The target is the protein VAC14 homolog: MSDKDYSPLSSACVRALSDKLYDKRKAAALEIEKMVKDFAAVNNQEQISRLIRVLEEFAMSHNPHTRKGGLIGLAAVAIGLGTRVWHSLFC

The starting binder is a nanobody, numbered sequentially along its chain: QVKLQESGGGLVQPGGSLRLSCASSVPLSNFLIMGWYRQAPGKQRELVAGIISETFTAYADSVKGRFTISRDDAKNTVFLQMNSLTTEDTAVYYCNAQGLPNGALQDYWGQGTQVTVSS

Every structure and every effect on binding described here is computed rather than measured.

## Round 1

Problem: The binder's Leu32, in CDR1, rests against the target's Gln45, Ile48, Ser49, Ile52 and Leu81. What does Leu32→Arg do?

Solution: It is predicted to weaken binding, and the variant cannot be placed reliably on the target. A charged group is probably unwelcome in this largely nonpolar patch.

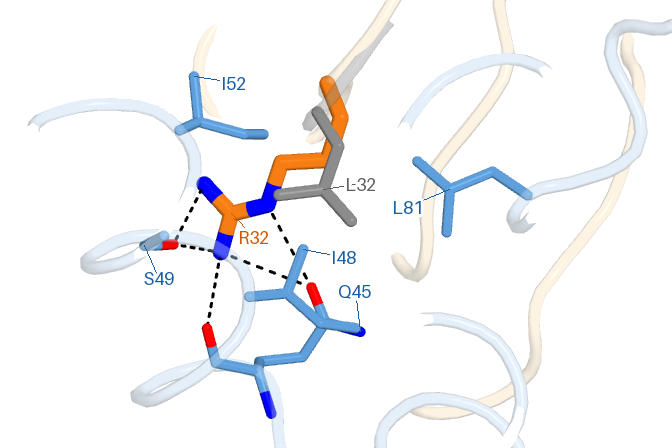
Leu32→Arg near Ile48, Ile52 and Leu81, with the old side chain gray, the new one orange and target residues blue. The close-ups each come from a single predicted structure, whose polar contacts are dashed; some don't hold up in repeat predictions, and the text doesn't count them.

## Round 2

Problem: Phe56 in CDR2 contacts the target's Glu56, Ala59, Met60, Leu71 and Leu74, while Leu100 in CDR3 meets its Asn43 and Gln45. How does Phe56→Ser + Leu100→Ala fare?

Solution: The calculation disfavors the pair and yields no dependable binding position. Both replacements remove nonpolar surface, so either could be responsible.

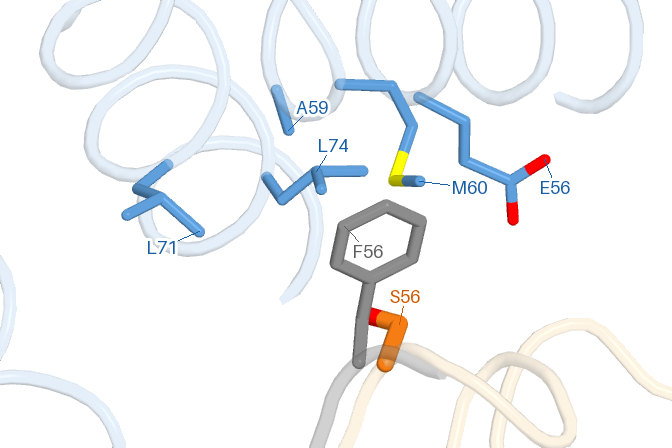
Phe56→Ser, laid onto the earlier pose, near the target's Met60, Leu71 and Leu74.

## Round 3

Problem: Leu32 still lies against the patch around the target's Ile48, Ile52 and Leu81. What follows from Leu32→Thr?

Solution: Predicted affinity falls, and the placement is uncertain. Threonine's hydroxyl may be poorly accommodated among these hydrocarbon side chains.

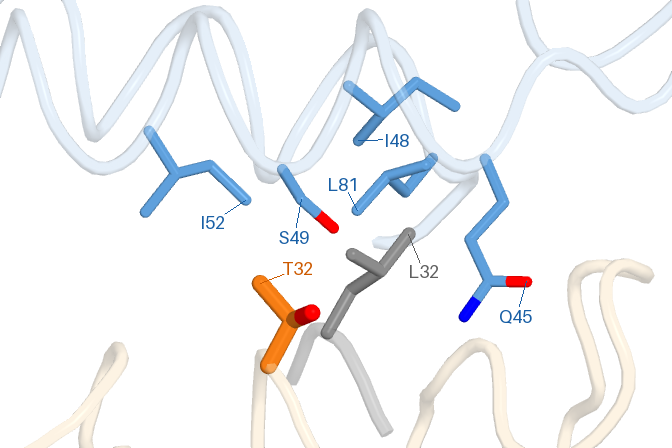
Leu32→Thr near the target's Ile48, Ile52 and Leu81.

## Round 4

Problem: Leu100 touches the target's Asn43 and Gln45, and its backbone hydrogen-bonds to the latter. What is the effect of Leu100→Phe?

Solution: It is predicted to stabilize the complex and becomes the running best. Phe100 touches both residues and also reaches the target's Ile48, while the binder's Phe56 gains contact with Trp86. The broader ring probably makes up for the backbone hydrogen bonds lost at binder positions 30, 100 and 103.

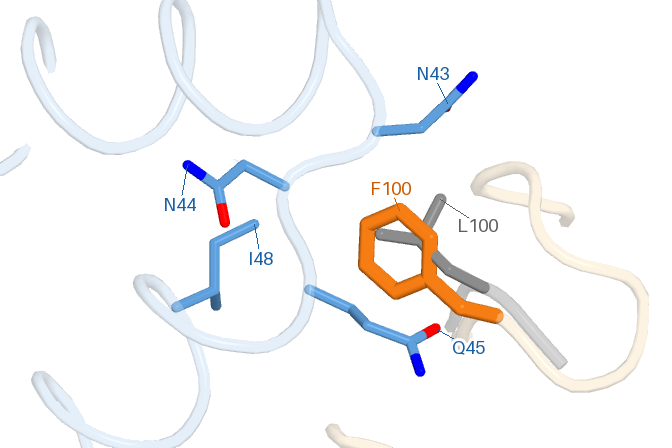
Leu100→Phe near the target's Asn43, Gln45 and Ile48.

## Round 5

Problem: Phe56 now meets the target's Leu71, Leu74, Trp86 and Phe90. In CDR3, Gln98 hydrogen-bonds to its Thr83, and Phe100 covers its Asn43, Gln45 and Ile48. How does Phe56→Gln + Gln98→Glu + Phe100→Leu compare?

Solution: It is far inferior by the score, with no trustworthy pose. It undoes the previous gain, puts an amide in a hydrophobic patch and adds a negative charge, and these effects cannot be separated.

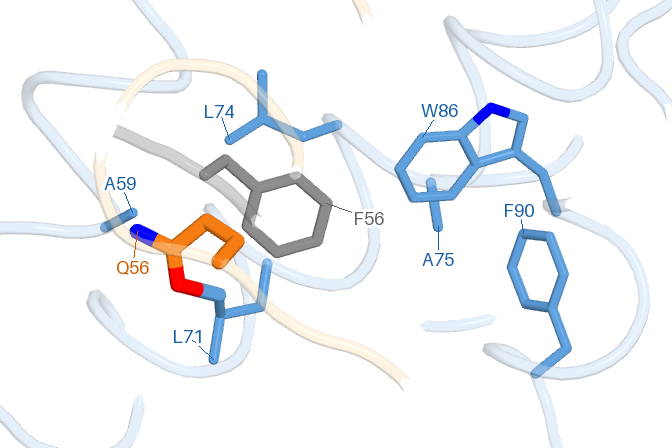
Phe56→Gln near the target's Leu71, Leu74, Trp86 and Phe90.

## Round 6

Problem: Glu54 in CDR2 only grazes the target's Glu56. Does Glu54→Tyr matter?

Solution: Predicted affinity is essentially unchanged, so the running best stays. Tyr54 hydrogen-bonds to that glutamate through its backbone, while Gln98 loses its bond to the target's Thr83. The side chain at 54 seems to contribute little.

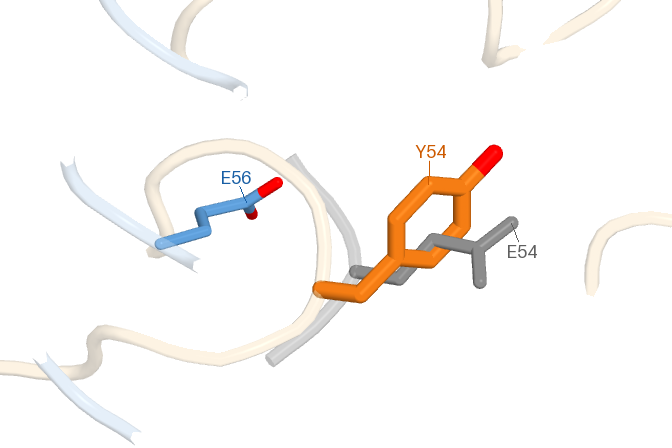
Glu54→Tyr beside the target's Glu56.

## Round 7

Problem: Tyr59 in CDR2 brushes the target's Leu89. What happens with Tyr59→Asp?

Solution: The calculation rates the two about equally, and Tyr59 stays. Asp59 is just as marginal a contact, which probably explains the tolerance, although Phe56 loses the target's Trp86 and Gln98 its bond to Thr83.

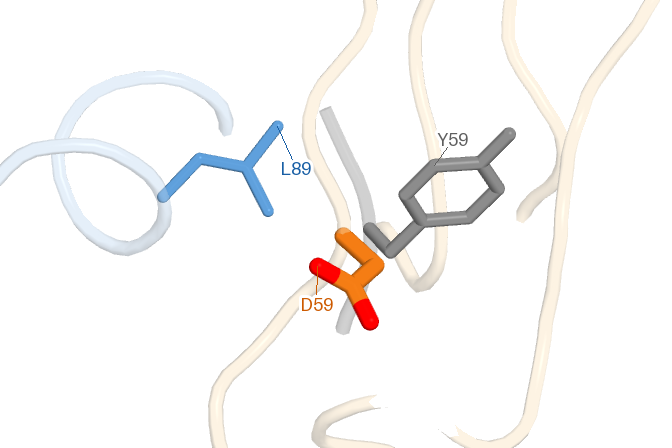
Tyr59→Asp beside the target's Leu89.

## Round 8

Problem: Ile33 in CDR1 sits against the target's Ala78, Leu81 and Trp86. What does Ile33→Lys do?

Solution: It is predicted to destabilize the complex severely, and no convincing pose emerges. Lysine would probably have to bury its charge among nonpolar groups that cannot compensate for the loss of water.

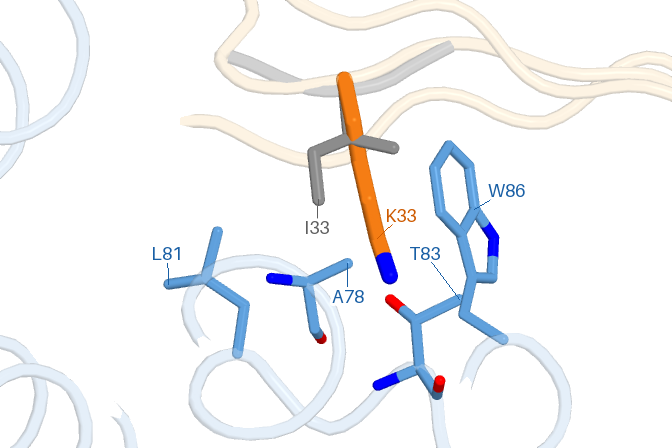
Ile33→Lys, laid onto the earlier pose, near the target's Ala78, Leu81 and Trp86.

## Round 9

Problem: Phe100 lies across the target's Asn43, Gln45 and Ile48. How does Phe100→His compare?

Solution: The two are about level by the score, and Phe100 is kept. The binder shifts, so that the backbones of His100 and Asn30 hydrogen-bond to the target's Gln45, while contacts with its Leu89 and Phe90 are lost. Polar gains at one end may offset lost packing at the other.

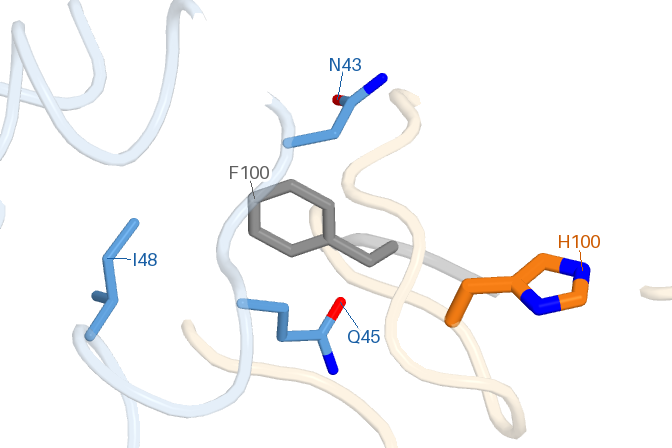
Phe100→His near the target's Asn43, Gln45 and Ile48.

## Round 10

Problem: Leu32 touches the target's Ile48, Ile52 and Leu81. In CDR2, the binder's own Ile52 meets the target's Ile52, Leu74 and Trp86, and Ala58 meets Trp86 and Phe90. What comes of Leu32→Ile + Ile52→Trp + Ala58→Leu?

Solution: Predicted affinity falls sharply, and the model finds no reliable arrangement. Two contacting side chains grow considerably, so crowding is plausible, but no single replacement can be blamed.

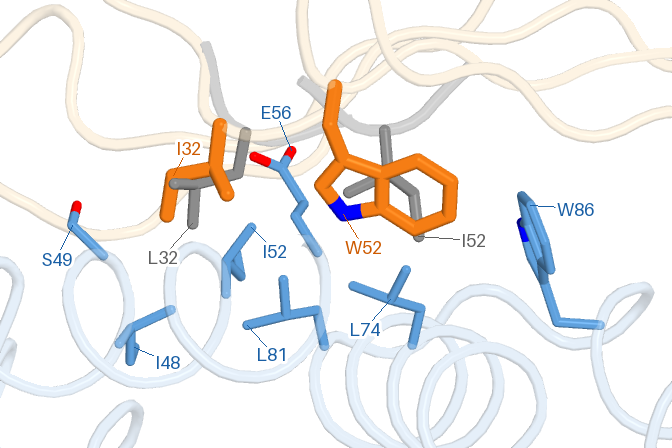
Ile52→Trp and Leu32→Ile near the target's Ile48, Ile52, Leu74 and Trp86.

## Round 11

Problem: Gln98 hydrogen-bonds to the target's Thr83, in a loop between helices. What is the effect of Gln98→Arg?

Solution: It is predicted to strengthen binding and joins Phe100 in the running best. Arg98 bonds instead to the backbone of the target's Leu81, while the binder's Ile52 and Phe56 lose touch with Trp86. A long hydrogen-bond donor probably suits the carbonyl exposed at the end of this helix.

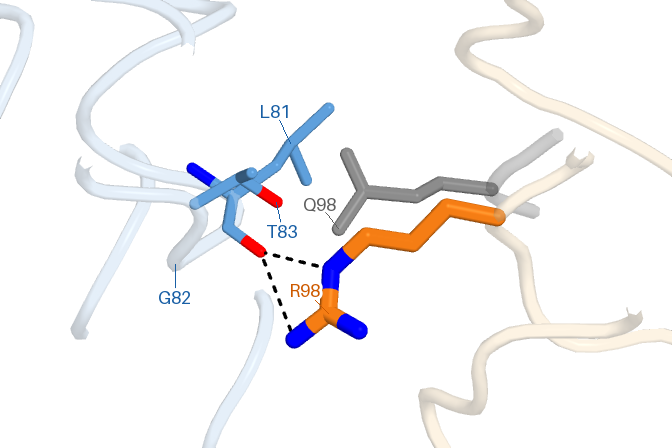
Gln98→Arg near the target's Leu81, Gly82 and Thr83.

## Round 12

Problem: Pro101 in CDR3 has no lasting contact with the target. Does Pro101→Asn make a difference?

Solution: The calculation disfavors it. Asn101 makes no lasting contact either, so the contacts do not explain the result.

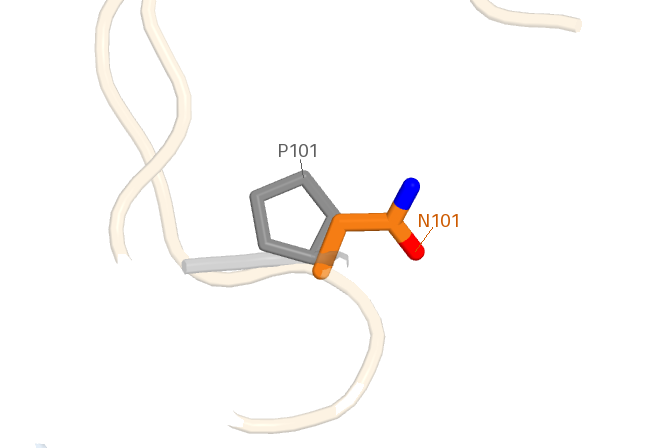
Pro101→Asn, with no target residue close enough to be drawn.

## Round 13

Problem: In CDR1, Ser29 grazes the target's Gln45 and Phe31 makes no steady contact. Gly50 in CDR2 just reaches the target's Trp86 and Leu89. How does Ser29→Phe + Phe31→Tyr + Gly50→Leu fare?

Solution: It is predicted to weaken binding greatly, leaving the pose unresolved. Leu50 may take up room that the target's Trp86 needs, though the other replacements could also contribute.

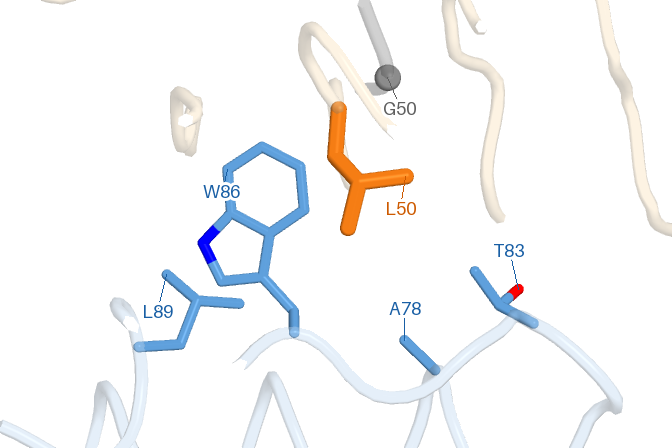
Gly50→Leu near the target's Trp86 and Leu89.

## Round 14

Problem: Phe56 currently contacts the target's Leu74 and Phe90, and Ala104 in CDR3 skims its Asn43. What does Phe56→Trp + Ala104→Gln do?

Solution: The calculation strongly disfavors it. Trp56 meets the target's Glu56, Ala59, Met60, Leu71 and Leu74 but leaves Phe90, and Gln104 settles against Asn43. These broader contacts do not explain the drop, which could come from either replacement.

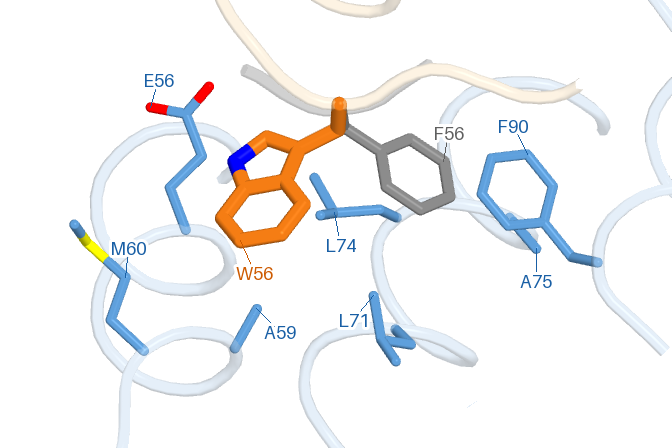
Phe56→Trp near the target's Met60, Leu71, Leu74 and Phe90.

## Round 15

Problem: Leu32 touches the target's Ile48 and Leu81, and Ser53 in CDR2 hydrogen-bonds to its Glu56. What follows from Leu32→Ile + Ser53→Tyr?

Solution: The pair is inferior by the score. Ile32 retains only Leu81, and Tyr53 trades the glutamate for a hydrogen bond to the target's Ser49 and contact with its Ile52. The binder also loses packing with Met60, Leu89 and Phe90, so the larger ring may disturb its seating, though Tyr53 is not tested alone.

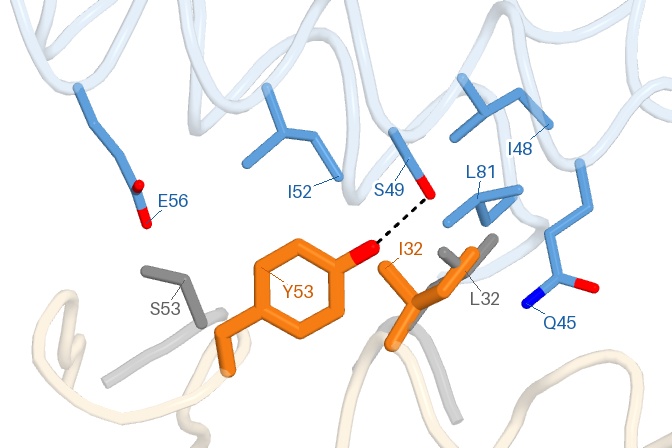
Leu32→Ile and Ser53→Tyr near the target's Ser49, Ile52, Glu56 and Leu81.

## Round 16

Problem: The binder's Ile52 contacts the target's Ile52, Leu74 and Ala78, and Ser53 still bonds to the target's Glu56. How does Ile52→Leu + Ser53→Thr compare?

Solution: Predicted affinity rises, and both replacements enter the running best. Leu52 lies against the target's Leu74 and Val77, and Thr53 stays against Glu56, though without the hydrogen bond in this model. Modest reshaping may fit the helices more closely, but the credit belongs to the pair.

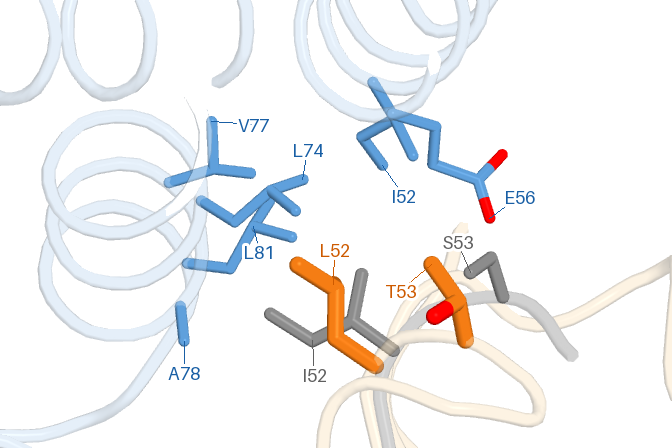
Ile52→Leu and Ser53→Thr near the target's Glu56, Leu74 and Val77.

## Round 17

Problem: Gly35, at the end of CDR1, makes no steady contact with the target. What happens with Gly35→Tyr?

Solution: The complex is predicted to be much less stable, and its geometry is uncertain. There is probably no room for a ring here, either within the nanobody or against the target's nearby Trp86.

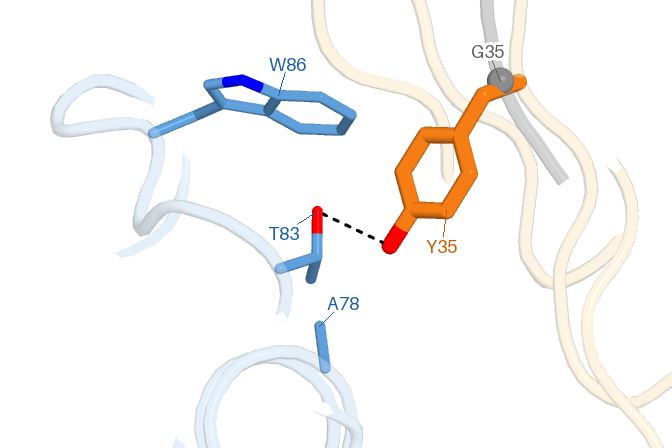
Gly35→Tyr near the target's Ala78, Thr83 and Trp86.

## Round 18

Problem: Met34 in CDR1 grazes the target's Trp86, Pro101 has no regular partner, and Ala104 skims the target's Asn43. What does Met34→Leu + Pro101→Asn + Ala104→Gly do?

Solution: Predicted affinity falls. Leu34 and Asn101 make no steady contact, and Gly104 remains marginal. Contacts explain little here, although Asn101 is also disfavored alone and glycine may loosen the loop.

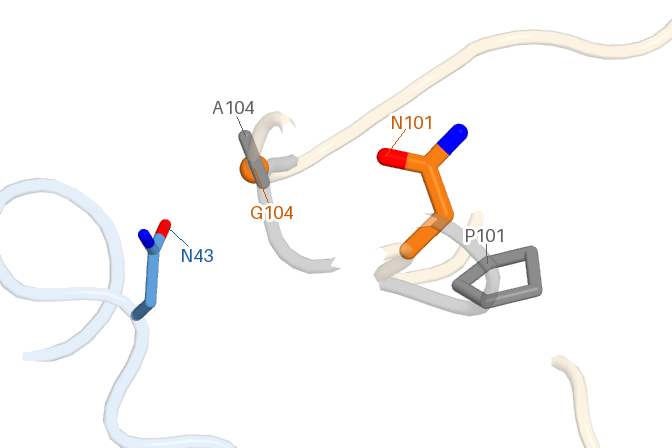
Ala104→Gly and Pro101→Asn near the target's Asn43.

## Round 19

Problem: Leu32 touches the target's Ile48 and Leu81, while Glu54 and Pro101 have no steady partners. How does Leu32→Ala + Glu54→Pro + Pro101→Asn fare?

Solution: It is far superior by the score and becomes the running best. Ala32 keeps only Leu81, Pro54 makes no steady contact, and Asn101 brushes the target's Asn43. Elsewhere, Arg98 gains contact with the target's Gly82 and Thr83, and Leu105 with its Ala40. A small nonpolar residue at 32 may let CDR3 settle closer, and proline may stiffen CDR2. None can be credited individually, least of all Asn101, which is disfavored alone in round 12.

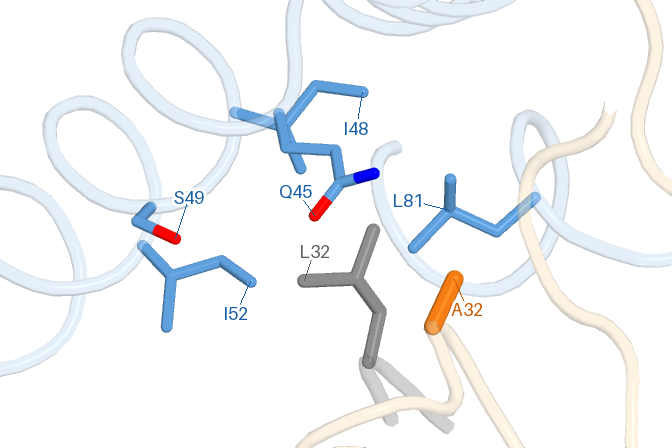
Leu32→Ala near the target's Ile48, Ile52 and Leu81.

## What the predictions favor

The best design overall carries Leu32→Ala + Ile52→Leu + Ser53→Thr + Glu54→Pro + Gln98→Arg + Leu100→Phe + Pro101→Asn. It is far superior to the start by the score, and its interface is modelled with confidence.

Final sequence: QVKLQESGGGLVQPGGSLRLSCASSVPLSNFAIMGWYRQAPGKQRELVAGILTPTFTAYADSVKGRFTISRDDAKNTVFLQMNSLTTEDTAVYYCNARGFNNGALQDYWGQGTQVTVSS

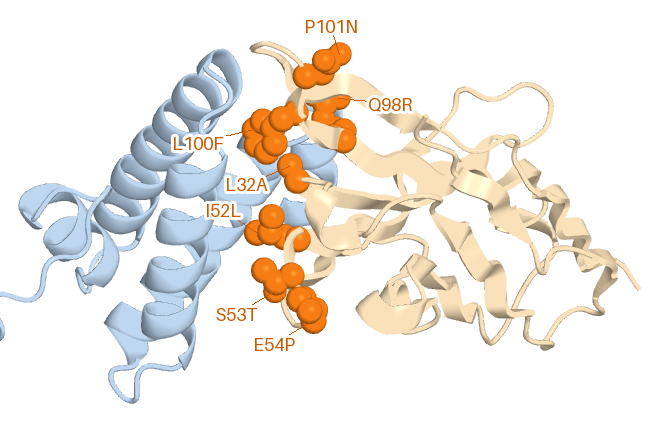
The whole final complex, with the target pale blue, the binder pale orange and the side chains that differ from the start as orange spheres.

The predictions favor nonpolar side chains of well-matched size over the target's helices. The binder's Ile33 covers Ala78, Leu81 and Trp86, and its Leu52 covers Ile52, Leu74 and Val77. Its Phe56 meets Leu71, Leu74, Ala75 and Phe90. Framework Leu47 and the small Ala58 complete the contacts around Val85, Trp86, Leu89 and Phe90. At binder position 32, alanine suffices in the final combination.

Around this core, the calculation favors arginine at 98, bonding to the backbone of the target's Leu81, and a ring at 100, near its Asn43, Gln45 and Ile48, with histidine about equal to phenylalanine. In the final model, Thr53 hydrogen-bonds to the target's Glu56 and framework Tyr37 to its Trp86, while Leu105 rests on its Ala40 and Leu81. Binder positions 54 and 59 appear tolerant.

The predictions argue against arginine or threonine at 32, lysine at 33 and a bulky residue at 35. Enlarging 50, 52 or 58, putting tyrosine at 53 and replacing Phe56 also look risky, although that evidence comes only from combined replacements.